Interviewer: The target is a DUF1436 family protein from Pasteurellaceae: MSKSKNILIRKNKDVIVITYFLQGLLSMSDPEQKPIFLPVDVDDKVLGESVKEALLKSREIPLDEFYKIFNSGEVQLFSKKIEQQLQEHFGYKSRKAIYNTMDFLSVDMEEVFSIVPNHQDSLDGYTAVKKKDGTAIEFEYSLEISDEELGMKIREAFKYCTSIYRK

The starting binder is a nanobody: EVQLVESGGGLVQPGGSLRLSCAASGFTFEILLEYWVRQAPGKGLEWVSEIKGDNGRIKYPDSVKGRFTISRDNAKNTLYLQMNSLRPEDTAVYYCAKIVRVSSRQKKEYRGQGTLVTVSS

The predicted pose of the binder on its target:
């Protein structure tokens, strides 16, 4: 089981969405915590604070709780509710409109903060961006990094994200 | 039809070794995780080893680290758990399991029926 705390940060042209994760056999969205929604032009300090808050609220769960949530369908329903919220607030006419400009960052925290830019390989699917030698691009920072500097590094890391929908 | 069948359990003395096997068939889905869990009498499930489907990374809890080794044979579609330096507290039913992606949004866990390991004098 994973012991590192982790989150997903999604950003499209209109919004940044930070999702809290539960750590079980796999990491999965915490359906009991509403995501953090931020404007794309949010201050770096607020962005960094929000990322740290989400990582601190990311929690390890016992195996029996993992199976209960994993088999309940709650995570899928939670994901659908987020999409519906975005459609209503921003007027998206389709799922594709939500995801066409979306970038995905994986962030974890164990001994360091680790930021991994992702490649979007389907509307809501992603995998780590690979270097030519086949290894993932990964940025590591001290846990003592300031909120403002972490926000700057998050924003910089988004520049490495790629997508099948953007050439 | 998806099937996982464990074998190799039995009675062994403390300090002994066993190798568990898990033959898999019928899997056409992307495998996200392959793992072993165990259940001691009167206790809940405990995770004991895993192999990540995406990168092959292997992890163990401290309770078995250094004593247990997970491996797989892709040609035989078989997962193994080598258990060395067995202790009475390792007595449990051992299950192999996989989590797979069945669709873009849906994952599913498959688990075998288990094999009993008894560590006793």
């Amino acid at each position: 089981m994973s012991k590192s705390k982790n989150i997903l940060i999604r950003k499209n042209k209109d919004v940044i969405v930070i999702t809290y994760f539960l750590q079980g056999l796999l990491s999965m969205s915490d359906p009991e915590q509403k995501p953090i929604f931020l404007p794309v032009d949010v201050d770096d300090k607020v962005l960094g604070e929000s990322v740290k808050e989400a990582l601190l609220k990311s929690r390890e769960i016992p195996l029996d709780e993992f199976y209960k949530i994993f088999n309940s369908g709650e995570v899928q329903l939670f994901s659908k509710k987020i999409e519906q919220q975005l459609q209503e607030h921003f007027g998206y006419k389709s799922r594709k409109a939500i995801y066409n400009t979306m970038d995905f960052l994986s962030v974890d925290m164990e001994e360091v903060f680790s930021i991994v830019p992702n490649h979007q390989d389907s509307l809501d699917g992603y995998t780590a961006v690979k270097k030519k030698d086949g290894t993932a691009i990964e940025f590591e920072y001290s846990l003592e990094i300031s909120d403002e500097e972490l926000g700057m590094k998050i924003r910089e890391a988004f520049k490495y994200c790629t997508s099948i929908y953007r050439k | 039809e998806v099937q996982l069948v464990e074998s190799g359990g039995g009675l062994v003395q403390p300090g002994g070794s066993l190798r568990l096997s898990c033959a898999a068939s019928g899997f056409t889905f992307e495998i996200l995780l392959e793992y072993w869990v165990r259940q001691a009498p009167g206790k809940g499930l405990e995770w004991v080893s895993e192999i990540k489907g995406d990168n092959g990374r292997i992890k163990y809890p401290d309770s078995v680290k250094g004593r247990f080794t997970i491996s797989r044979d892709n040609a035989k579609n078989t997962l193994y758990l080598q258990m060395n330096s067995l202790r009475p507290e390792d007595t449990a039913v051992y299950y192999c399991a996989k989590i797979v992606r069945v669709s873009s949004r849906q994952k599913k866990e498959y688990r075998g029926q288990g094999t009993l390991v008894t560590v006793s004098s």

Where does it sit?

Designer: All structures and outcomes here are predictions, so real binding may differ. Numbering runs sequentially along each chain, without an antibody scheme. Binder L32, L33, Y35, W47 and I99 cover a hydrophobic patch formed by target L25, L26, F66 and F70. Binder Y35, E109 and R111 hydrogen-bond to target Y67, while R105 in CDR3 reaches a charged area around target E83, R95 and D124.

Interviewer: What happens with L33→F and E50→H?

Designer: The mutant ranks far worse than the start. In CDR1, L33 rests against target L25 and L26, while E50 in CDR2 grazes that same L25. A phenyl ring may fit poorly there, but the mutant has no reliable pose, and neither replacement can be singled out.

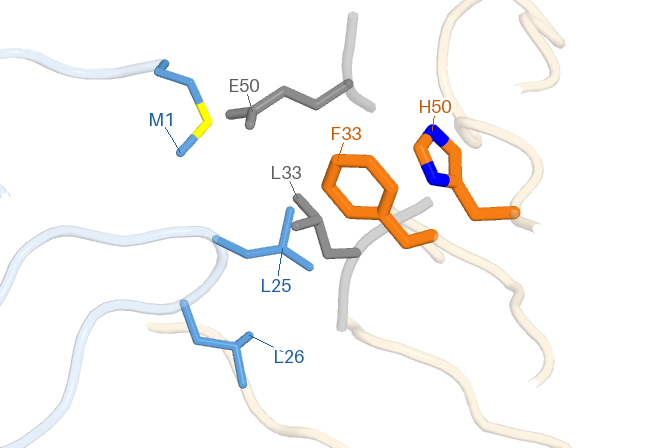
L33→F and E50→H, with old side chains gray, new ones orange, and target M1, L25 and L26 blue. Dashes in these pictures mark polar contacts in a single prediction; a bond that most other predictions lack is treated as absent in the text.

Interviewer: And K59→T with K108→I?

Designer: Predicted affinity is much lower. Binder K59 has no stable contact and K108 only brushes target F70, so the contacts don't explain why the mutant's placement becomes uncertain.

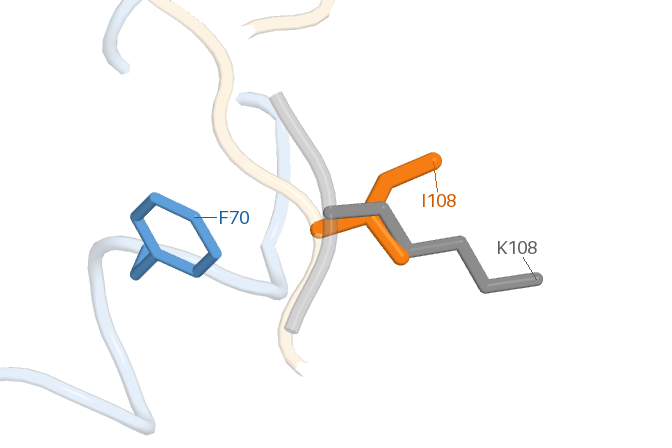
K108→I beside target F70.

Interviewer: What about E109→L?

Designer: It is predicted to weaken binding greatly, leaving no dependable pose. This CDR3 glutamate lies against target Y67 and hydrogen-bonds to it. Leucine could offer packing but cannot make that bond, which suggests the polar tip matters.

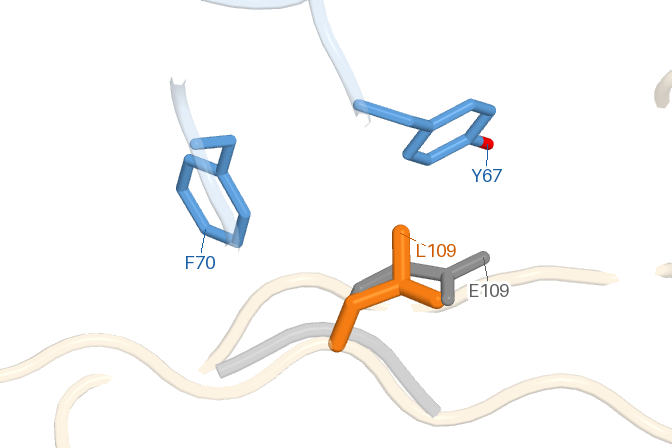
E109→L with target Y67 and F70.

Interviewer: How do S104→D and Q106→E fare?

Designer: This mutant ranks far better and becomes the best design so far. Where serine has no steady partner, D104 in CDR3 forms a salt bridge with target R95, and nestles against target D124, hydrogen-bonding to its backbone. Binder position 106 only skims target Q76 either way. Elsewhere, binder R101 gains a salt bridge with target D121, although binder E30 now sits near that same acid and R105 loses its bridge to target D124. The aspartate looks like the main contributor, but the replacements come together.

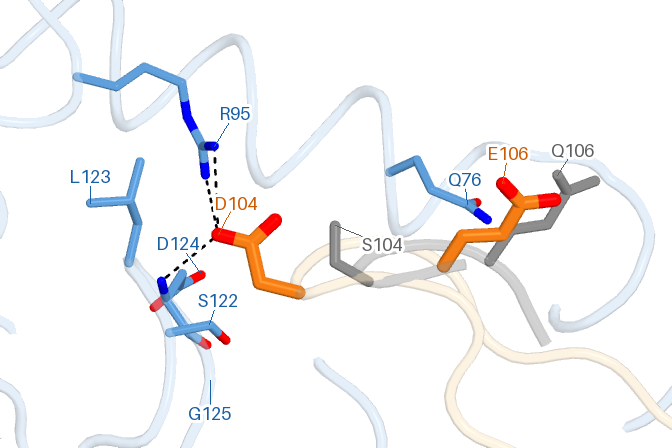
S104→D and Q106→E with target Q76, R95 and D124.

Interviewer: What do K59→Y and R101→T do on that background?

Designer: The calculation strongly disfavors them. Binder K59 hardly reaches target S2, whereas R101 pairs with target D121. Short, neutral threonine cannot keep that salt bridge, a plausible cause, though there is no trustworthy pose and the tyrosine may contribute.

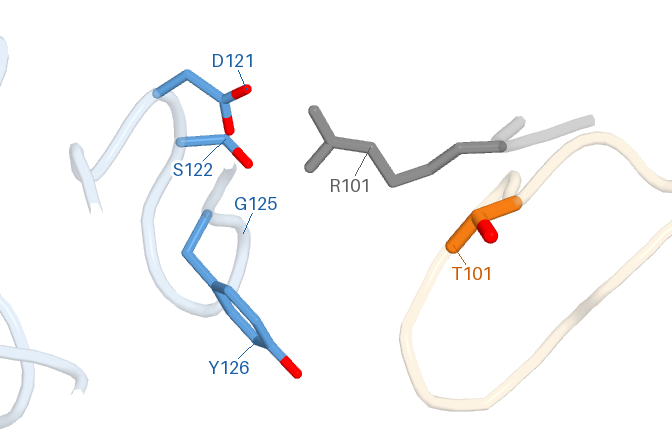
R101→T with target D121 and Y126.

Interviewer: And Y35→I with I99→W?

Designer: That mutant is expected to be a much weaker binder. In CDR1, I35 still contacts target L25 but lacks tyrosine's hydrogen bond to target Y67. In CDR3, W99 keeps isoleucine's partners, target L25, L26, F66 and F70, and adds Y67. However, the pose shifts, and binder R105 trades its packing against target K80 and R95 for a salt bridge with D124. The large indole may push the nanobody out of position.

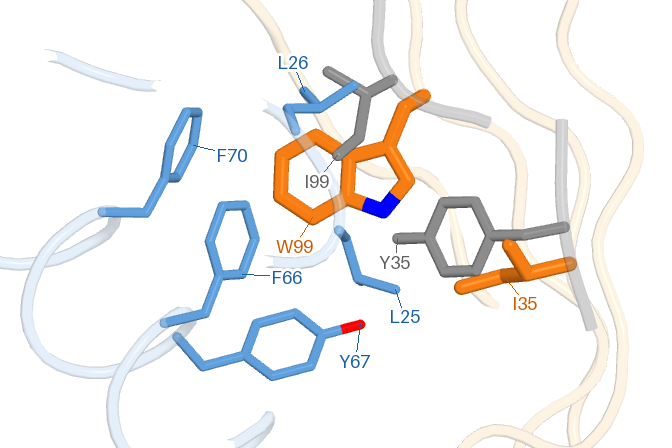
Y35→I and I99→W among target L25, L26, F66, Y67 and F70.

Interviewer: What about I99→L, D104→N and R105→T?

Designer: Together they rank far worse, and the nanobody cannot be placed with confidence. Leucine alters the shape presented to the hydrophobic patch, asparagine removes the charge facing target R95, and threonine cannot keep arginine's salt bridge with target E83. Any of these could matter.

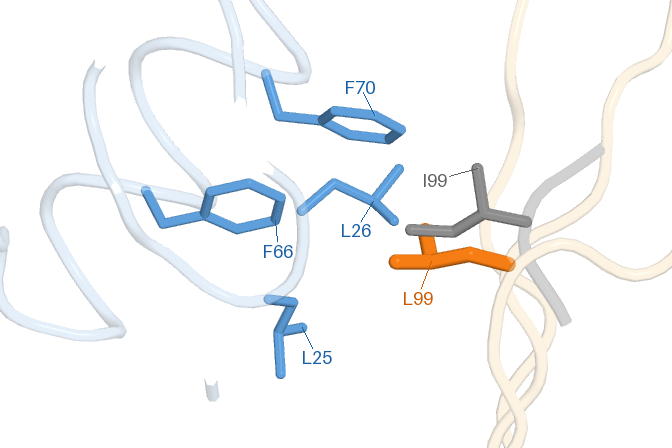
I99→L with target L25, L26, F66 and F70.

Interviewer: And K59→Y, R101→H and D104→N?

Designer: Predicted affinity is far lower, with no settled pose. Histidine is mostly neutral and asparagine is uncharged, so the salt bridges to target D121 and R95 probably both suffer. The tyrosine's share is unknown.

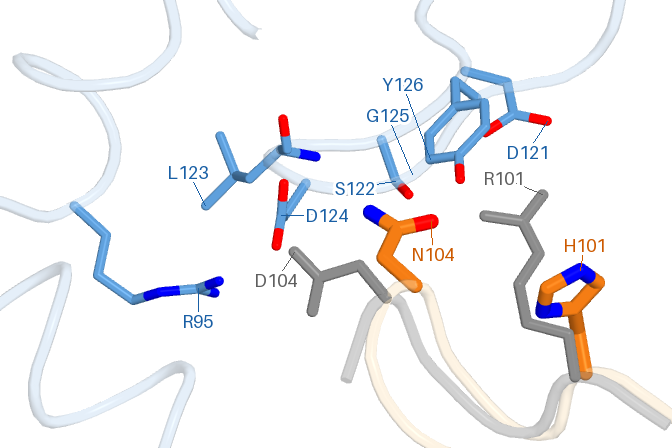
R101→H and D104→N with target R95, D121 and D124.

Interviewer: What comes of E30→K, E34→D and G53→A?

Designer: They are predicted to strengthen binding, and this becomes the best design so far. In CDR1, E30 holds a negative charge near target D121, whereas K30 lightly touches target D121 and T127. Relief of repulsion is a reasonable inference, since binder positions 34 and 53 have no stable contact before or after, though they might influence loop shape.

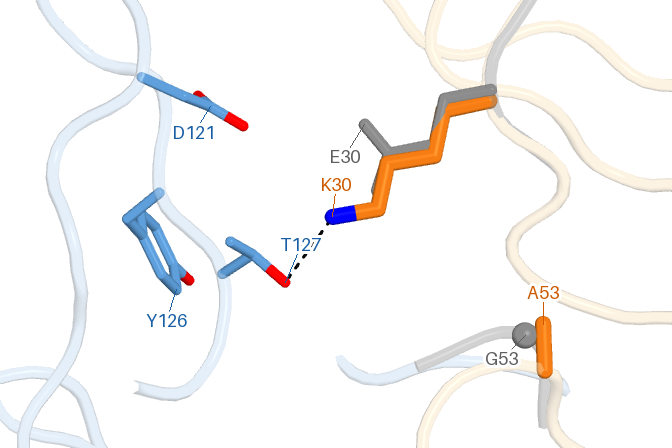
E30→K and G53→A with target D121, Y126 and T127.

Interviewer: What does Y35→I do alone?

Designer: It ranks about the same, so Y35 stays. Isoleucine gives up the hydrogen bond to target Y67 and most of the contact with target L25, at little apparent cost. That points to W99 as the trouble in the earlier pair, although the background differs.

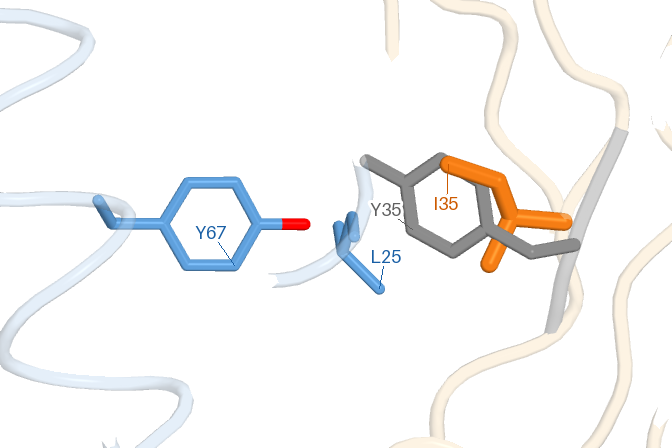
Y35→I with target L25 and Y67.

Interviewer: And L33→F with E109→I?

Designer: This pair is heavily disfavored by the calculation and yields no convincing pose. It enlarges the side chain against target L25 and L26 and removes a hydrogen-bond partner of target Y67. Given E109→L, losing the glutamate could be enough.

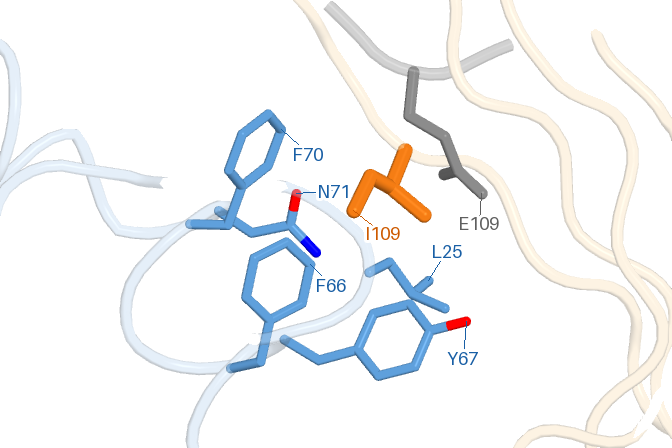
E109→I with target F66, Y67 and F70.

Interviewer: How about R105→Y?

Designer: Predicted affinity is essentially unchanged, and R105 stays. Arginine bridges to target E83 but lies against the like-charged K80 and R95. Tyrosine contacts all of these plus target Q76 and S79, and hydrogen-bonds to E83 and R95. Binder R57 also gains a salt bridge with target E138, and binder D104 a hydrogen bond to target S122. The gains may simply offset the lost ion pair.

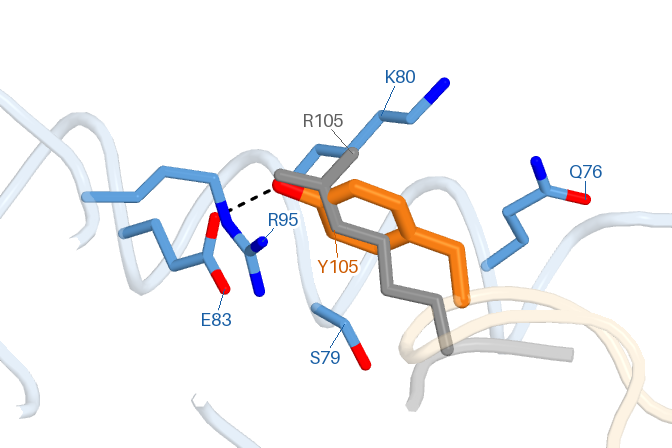
R105→Y among target Q76, S79, K80, E83 and R95.

Interviewer: What about A53→P, D104→S and R105→G?

Designer: The mutant ranks much worse. Binder position 53 remains out of contact, S104 only grazes target R95 and D124, and G105 scarcely reaches that D124. The salt bridges to target R95 and E83 disappear, probably loosening CDR3's hold.

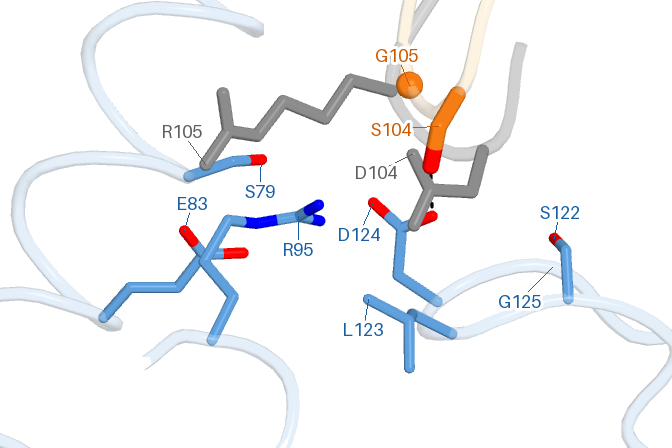
D104→S and R105→G with target E83, R95 and D124.

Interviewer: And K52→D?

Designer: It is expected to give a stronger binder, now the best design so far. In CDR2, K52 just brushes target L25, and D52 has no steady contact. Nearby, however, binder D54 gains a salt bridge with target K130. A more negative loop may suit that lysine, making the benefit indirect.

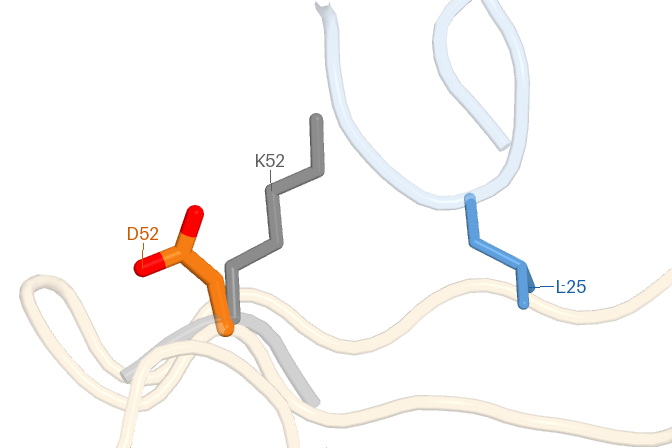
K52→D with target L25.

Interviewer: What does D104→T do?

Designer: It is predicted to weaken binding sharply, and the pose becomes uncertain. Aspartate engages both target R95 and the D124 backbone. Threonine can form hydrogen bonds, but it is branched and has no charge to pair with arginine.

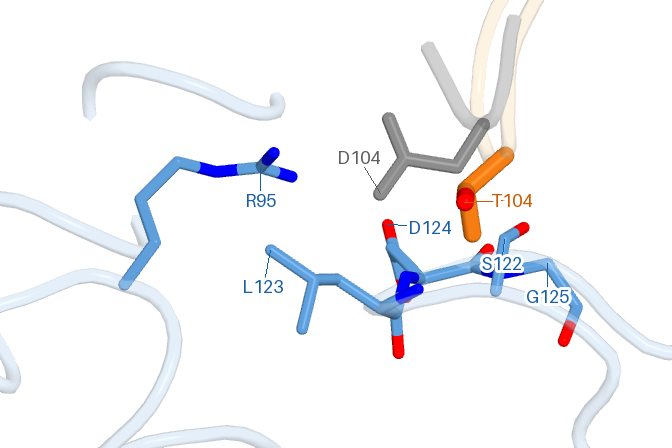
D104→T with target R95 and D124.

Interviewer: And D104→S?

Designer: Restoring serine ranks far worse, again without a reliable pose. Serine is small and unbranched, so the missing carboxylate opposite target R95 is the likelier explanation for both results. Binder E106 is still present and does not compensate.

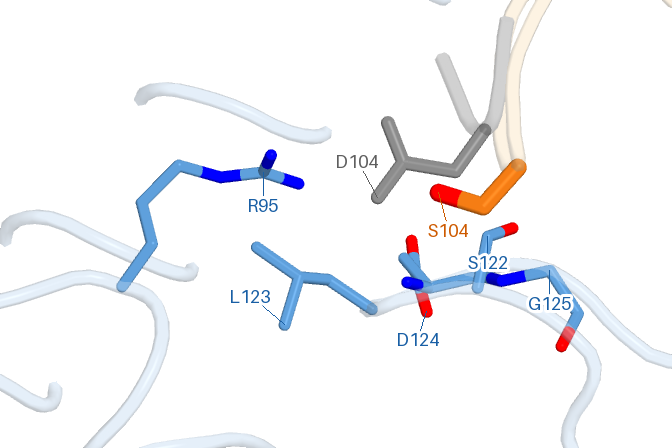
D104→S with target R95 and D124.

Interviewer: Which design is best overall?

Designer: The one carrying E30→K, E34→D, K52→D, G53→A, S104→D and Q106→E, which ranks far better than the start and has a confidently predicted interface: EVQLVESGGGLVQPGGSLRLSCAASGFTFKILLDYWVRQAPGKGLEWVSEIDADNGRIKYPDSVKGRFTISRDNAKNTLYLQMNSLRPEDTAVYYCAKIVRVSDREKKEYRGQGTLVTVSS

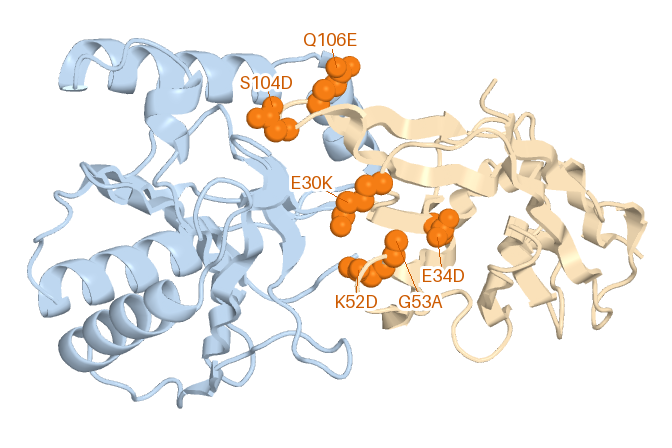
The final complex, with the target pale blue, the binder pale orange and side chains that differ from the start as orange spheres.

Interviewer: What does this target want from a binder?

Designer: The predictions favor a hydrophobic center with matched charges around it. The clearest needs are binder D104, facing target R95 and the D124 backbone, and binder E109, hydrogen-bonding to target Y67. Aspartate is also favored over lysine at binder position 52. Combined replacements suggest, less firmly, keeping aliphatic L33 and I99 against target L25 and L26, R101 opposite target D121, and no acid at binder position 30. There is latitude at binder position 35, which takes tyrosine or isoleucine, and at 105, which takes arginine or tyrosine. The predictions argue against neutral side chains at 104, aliphatic ones at 109 and, probably, a bulky ring at 99.